Fitting a minibinder to an archaeal ArsR-type domain

A tyrosine, with its broad aromatic ring and polar tip, sits on one of the helices of our target, an archaeal HTH arsR-type domain-containing protein. Around it lie greasy, polar and charged side chains, a varied surface for a 69-residue helical minibinder to meet. All structures and binding outcomes here come from computation, with nothing measured in the lab.

The target sequence: MPLEKLFTGSATAKIIDVLWENQKTDLTLTEIANKAGIHYTSLMKALPLLERLGMVTMTRQVGNARLYKINKGDAMVKRLIKLLDELNARLAERKPVKKVIPVPKKISSSIPKSPRPGLEIRRNLDTAVSRISESDQS

The starting binder: SSSDDEDLDELDRILREDGIDESHAEPIFFAFMDLKAELGVTPREFRRSPRYRELAEAHRRAAAARAAA

The two are predicted to dock like this:
Amino acid sequence: MPLEKLFTGSATAKIIDVLWENQKTDLTLTEIANKAGIHYTSLMKALPLLERLGMVTMTRQVGNARLYKINKGDAMVKRLIKLLDELNARLAERKPVKKVIPVPKKISSSIPKSPRPGLEIRRNLDTAVSRISESDQS
Amino acid sequence: SSSDDEDLDELDRILREDGIDESHAEPIFFAFMDLKAELGVTPREFRRSPRYRELAEAHRRAAAARAAA
């Protein structure tokens, strides 16, 4: 439901998302309302503008039911579909880059810290190489 | 909201009063909007029309057929 993520709670956004997700088939208005999770009157209130703008079209009538589809032949709708494809892809990435907040630290750098006293012993290293820190091989 | 929105809300209330499930009810809503545009009917006037009775009956038959399938 990518468009509804931008326009939270919008019946129109939910309707567009449903028709975008179901581009391969037409749907009855009951099917649209159920998939969008909206009340039928909300769908009926939003539908006239979508039809007037050419975003949704009635494709056929079966008995008493009219079936609708997103109007892929319209240039604005083609751009909208590309936008929704991209928005959906971005929403599927891990959402927050979670604060990559660096954690610092070290103990006192300052400088001297003279490493580890007591170790007069191996010295070796030094220090600098604190890459040592690594001193793990990895 | 527009007067069409208020009329749609009233028609929804009428369907609930008449025990008509709104699933697959779009023919009833479209017939109302057509008669409102042509004749200026209110939802309550539409409810009393022969067209409403025909559509309500068709809706009940279709709902029974879906439940049997």

The starting design has no reliably predicted position on the target. Each variant is made from the best design so far and compared with it, and replacements are always in the binder.

The first variant changes D to R at position 5, in the first helix, and P to N at position 27, in the second. Neither old residue has contacts we can trust. The modelled interface deteriorates. The binder still has no clear placement, so there is no structural explanation to offer.

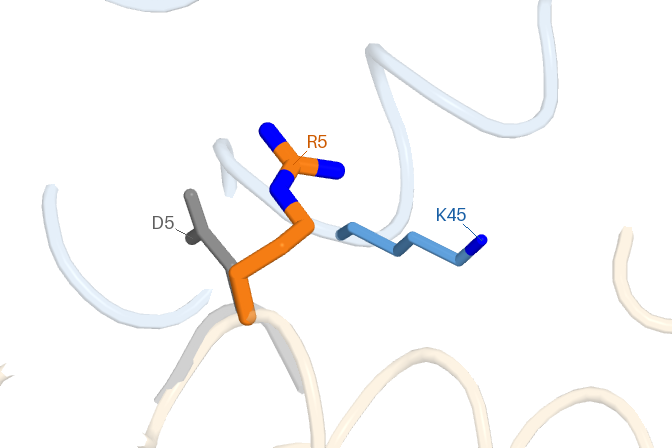
D to R at position 5 near the target's K45, with the old side chain gray, the new one orange and target residues blue. Throughout, dashed lines are the polar contacts of just the one model drawn; a bond that most other predictions lack is treated as absent in the text.

Next come E to R at loop position 22 and A to K at position 58, in the fourth helix, again with no known contacts to lose. Here too the modelled interface deteriorates. The added positive charges leave the placement uncertain, and the starting design stays.

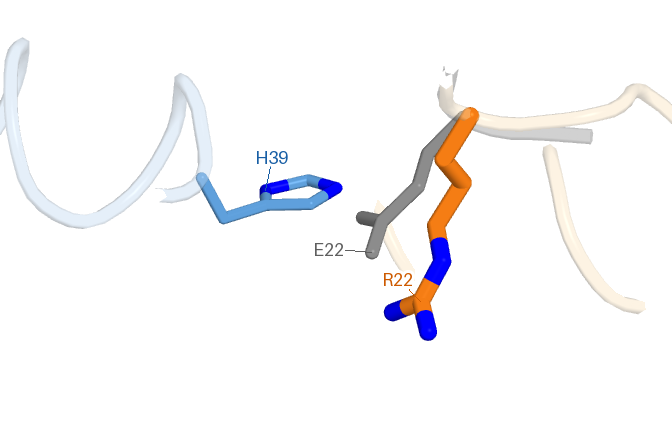
E to R at position 22, with the target's H39.

A single replacement follows, M to R at position 33 in the second helix, where the methionine has no established partner. The modelled interface improves, and R33 is carried forward. The binder now docks convincingly, with R33 forming a salt bridge to the target's E51. That pairing of opposite charges probably anchors it, despite the target's positive R66 lying close by.

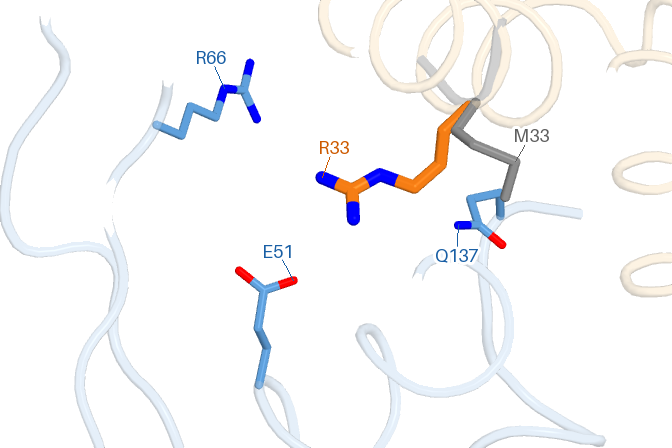
M to R at position 33, with the target's E51, R66 and Q137.

D to V at position 4 alters a first-helix residue that makes no consistent contact with the target. The result is a poorer modelled interface, and the docking becomes uncertain again. The contacts do not explain why.

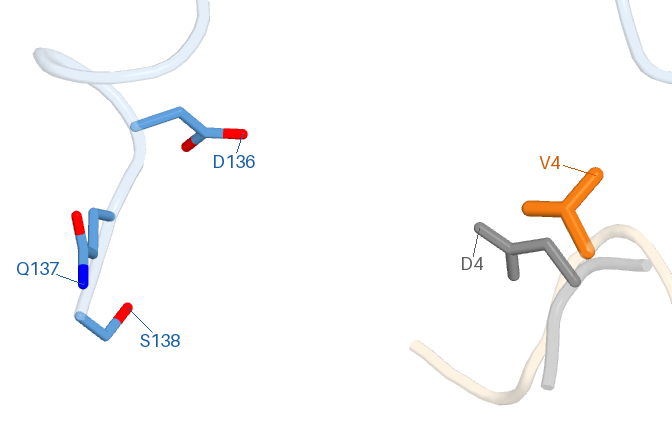
D to V at position 4, with the target's D136, Q137 and S138.

Another variant pairs E to P at position 22 with F to L at position 30, in the second helix. The binder's E22 hydrogen-bonds to the target's H39 and rests against H39 and Y40, while F30 lies against the target's L29, M44 and R66. The modelled interface deteriorates. P22 only grazes Y40 and L30 keeps just R66, so lost contact at either position could be responsible.

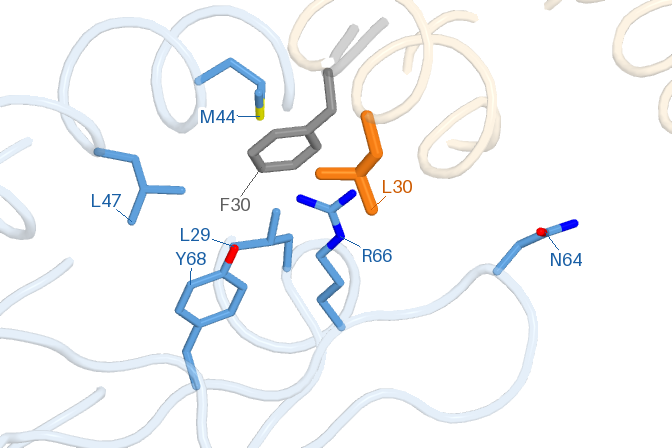
F to L at position 30, with the target's L29, M44 and R66 among the residues drawn.

D to I at position 4 is then combined with F to Q at position 30. D4 has no regular partner, whereas F30 covers the target's L29, M44 and R66. The modelled interface deteriorates sharply, leaving no dependable placement. A polar amide may suit that greasy patch poorly, though removing D4 was harmful by itself.

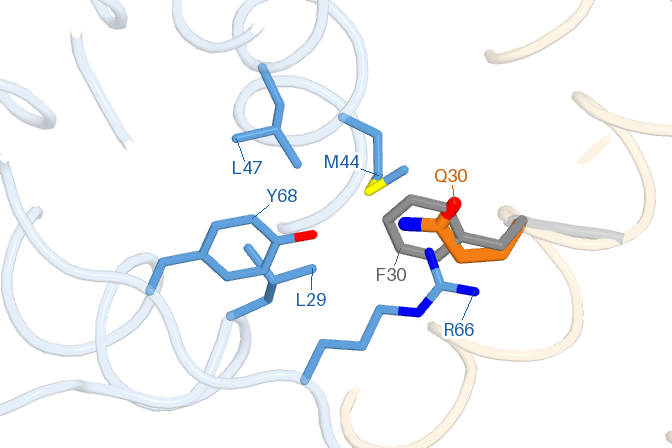
F to Q at position 30, with target residues including L29, M44 and R66.

F to M at position 30 and R to Y at position 33 alter both that same packing and the salt bridge to the target's E51. A large deterioration in the modelled interface follows, and the docking is lost. Tyrosine cannot supply the positive charge that first settled the binder, a likely cause, although M30 may contribute.

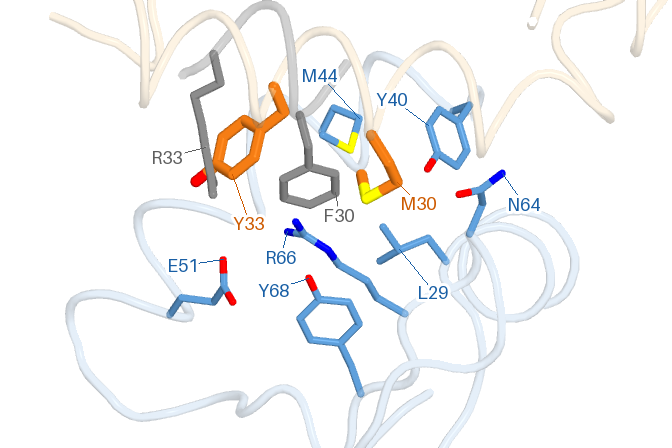
F to M at position 30 and R to Y at position 33, with target residues including M44, E51 and R66.

The next pair is D to S at position 12, in the first helix, and E to P at position 22. D12 touches and hydrogen-bonds to the target's T41, and E22 engages the target's H39 and Y40. The modelled interface improves, and both replacements are kept. S12 preserves the hydrogen bond, while P22 merely brushes Y40. Fewer contacts do not explain a gain, but proline may stiffen the loop in a useful shape.

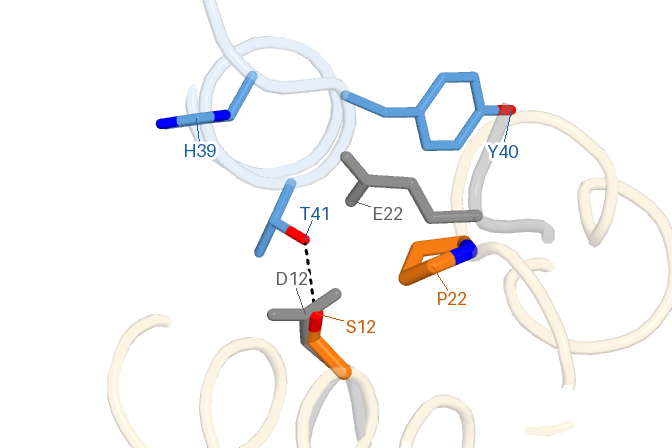
E to P at position 22 and D to S at position 12, with the target's H39, Y40 and T41.

Now D to L at position 5 joins E to T at position 26, in the second helix. D5 sits against the target's K45, and E26 touches the target's L29 and R66, hydrogen-bonding to the latter's backbone. The modelled interface becomes much worse, with no trustworthy docking. Threonine may be too short to reach that backbone, and leucine removes a negative charge beside a lysine.

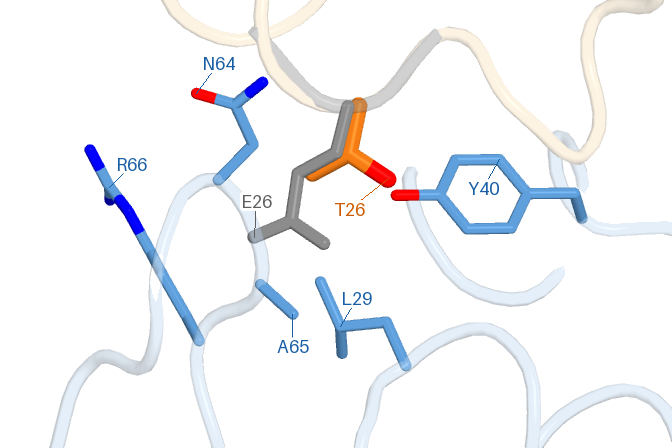
E to T at position 26, with target residues including L29, Y40 and R66.

S to N at loop position 23 comes with F to L at position 30. S23 leans on the target's Y40 and hydrogen-bonds through its own backbone to the target's T30, while F30 still meets L29, M44 and R66. This time the modelled interface improves, giving a new best design so far.

N23 hydrogen-bonds to the backbone of the target's Y40, and L30 touches only R66. The binder's E26 leaves R66 to lie against Y40 and hydrogen-bond to both the side chain and backbone of T30, while S12 loses its bond to T41. This rearranged network may explain the gain. L30 was also part of a poorer variant, so its value may depend on its neighbours.

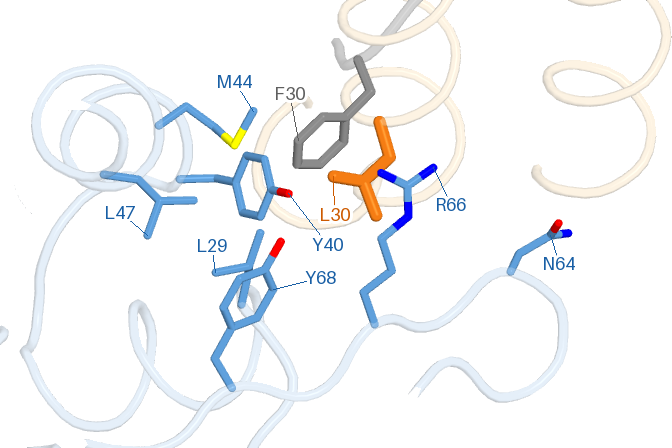
F to L at position 30, with target residues including L29, Y40, M44 and R66.

L to E at position 8, in the first helix, is tried with D to P at position 34, in the second. L8 nestles against the target's M44 and K45, and D34 forms a salt bridge with the target's R66. The modelled interface deteriorates badly and the binder has no clear placement. Either change could do it: one puts a charge against methionine, and the other removes a salt bridge and may disrupt a helix.

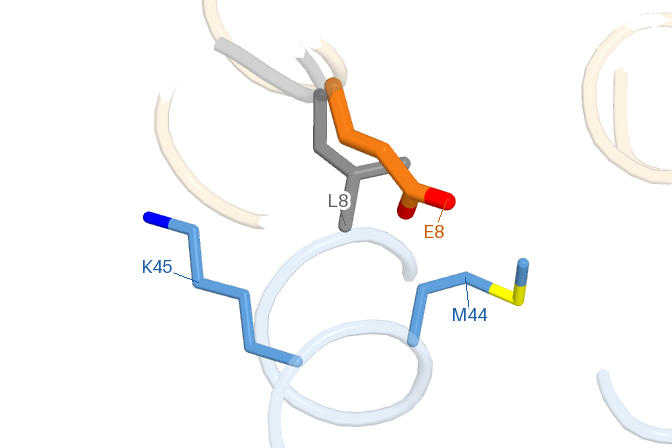
L to E at position 8, with the target's M44 and K45.

D to E at position 5 accompanies E to L at position 26. D5 touches the target's K45, and E26 lies against the target's L29 and Y40 while bonding to T30. The modelled interface is far poorer, with no reliable docking. Position 5 keeps its charge, so suspicion falls on leucine, whose side chain cannot hydrogen-bond.

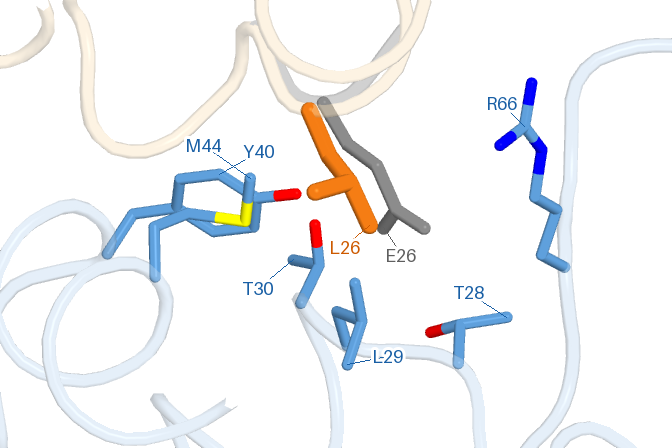
E to L at position 26, with target residues including L29, T30 and Y40.

N to L at position 23 and E to D at position 26 change the residues bonding to the target's Y40 backbone and T30, respectively. Again the modelled interface deteriorates steeply, and the placement becomes uncertain. Leucine lacks asparagine's amide, and aspartate is a carbon shorter than glutamate, so both links may fail.

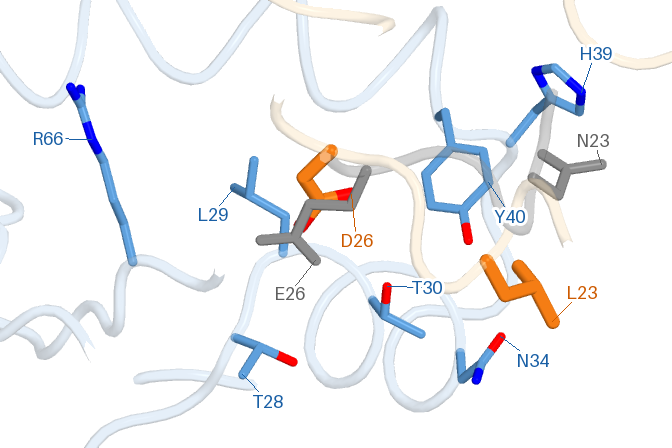
E to D at position 26 and N to L at position 23, with target residues including T30 and Y40.

E to I at position 26 is made alone, at the residue bonded to the target's T30 and flanked by L29 and Y40. The modelled interface deteriorates greatly and the docking is lost. This isolates position 26, and suggests that greasy bulk cannot substitute for glutamate's hydrogen bonds.

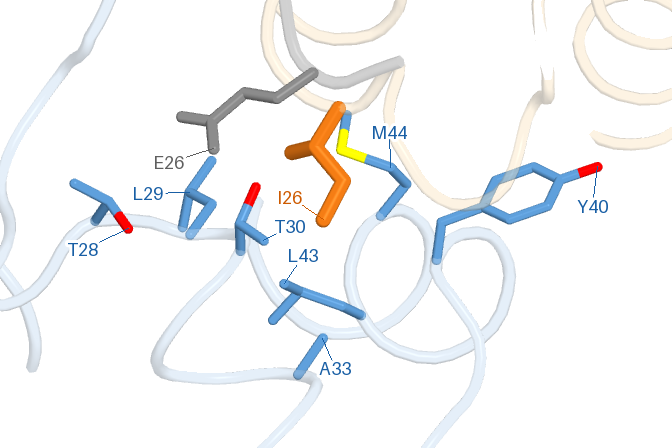
E to I at position 26, with target residues including L29, T30 and Y40.

S to D at position 12 restores the original residue, alongside H to N at position 59 in the fourth helix. S12 by now scarcely reaches the target's T41, and H59 has no lasting contact. The modelled interface improves, and both are carried forward. D12 again touches and hydrogen-bonds to T41, and the binder's F29 gains contact with the target's M44. N59 has no steady partner, making D12 the likelier cause, though the two are not tested separately.

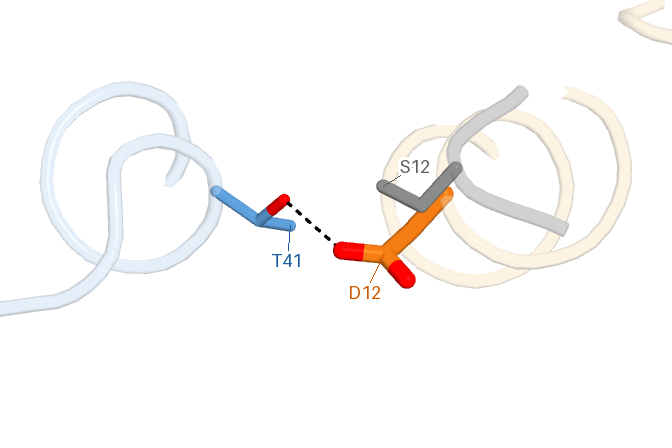
S to D at position 12, with the target's T41.

D to E at position 5 and E to D at position 26 keep both charges, but change the lengths of the side chains meeting the target's K45 and its L29, T30 and Y40. The modelled interface suffers a large deterioration, with no convincing placement left. Reach seems to matter as well as charge, probably at position 26, though E5 may share the blame.

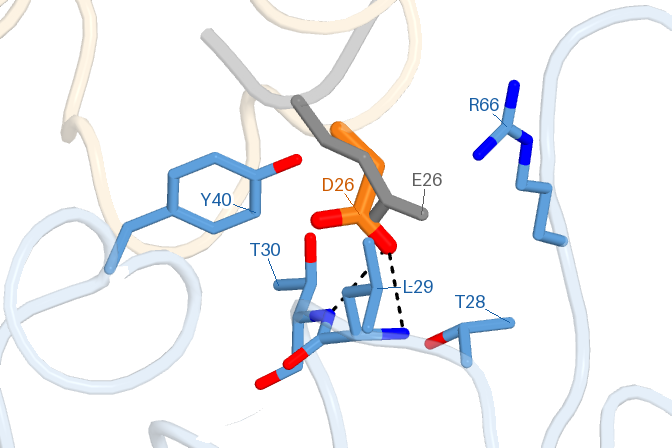
E to D at position 26, with target residues including L29, T30 and Y40.

The best design overall carries P22, N23, L30, R33 and N59. Its interface is confidently modelled, and predicted to be far better than the start's.

Its sequence: SSSDDEDLDELDRILREDGIDPNHAEPIFLAFRDLKAELGVTPREFRRSPRYRELAEANRRAAAARAAA

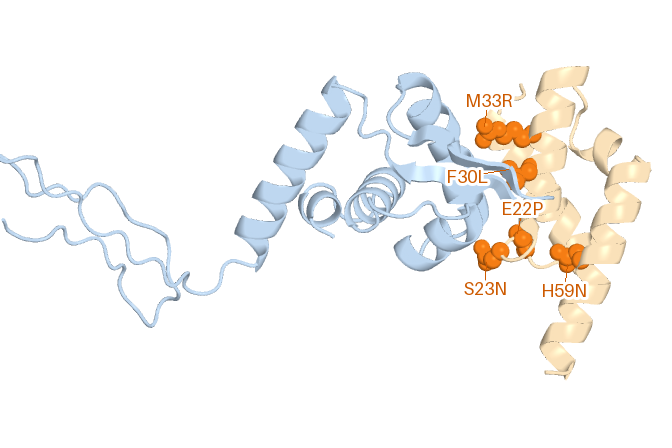
The final complex, with the target pale blue, the binder pale orange and side chains that differ from the start as orange spheres.

For this target, the predictions favor arginine at binder position 33 to pair with E51, and glutamate at 26, long and polar enough to bond to T30 between L29 and Y40. Those two have the clearest support, each from a single replacement. The model also favors hydrogen-bonding side chains at 23 and 12, with asparagine reaching the target's Y40 backbone and aspartate reaching T41.

Nonpolar binder residues fill in the rest: L8 against the target's M44 and K45, F29 against Y40, T41 and M44, P27 against N64, and L30 against R66. Acidic ones meet the target's positive charges, D5 and D9 at K45 and D34 at R66.

The predictions argue against shortening E26 or making it greasy, removing the charge at 33, and putting a branched hydrophobic residue at 4. More tentatively, since these changes came in pairs, they disfavor replacing D5, a charge at 8, a polar side chain at 30 and proline at 34.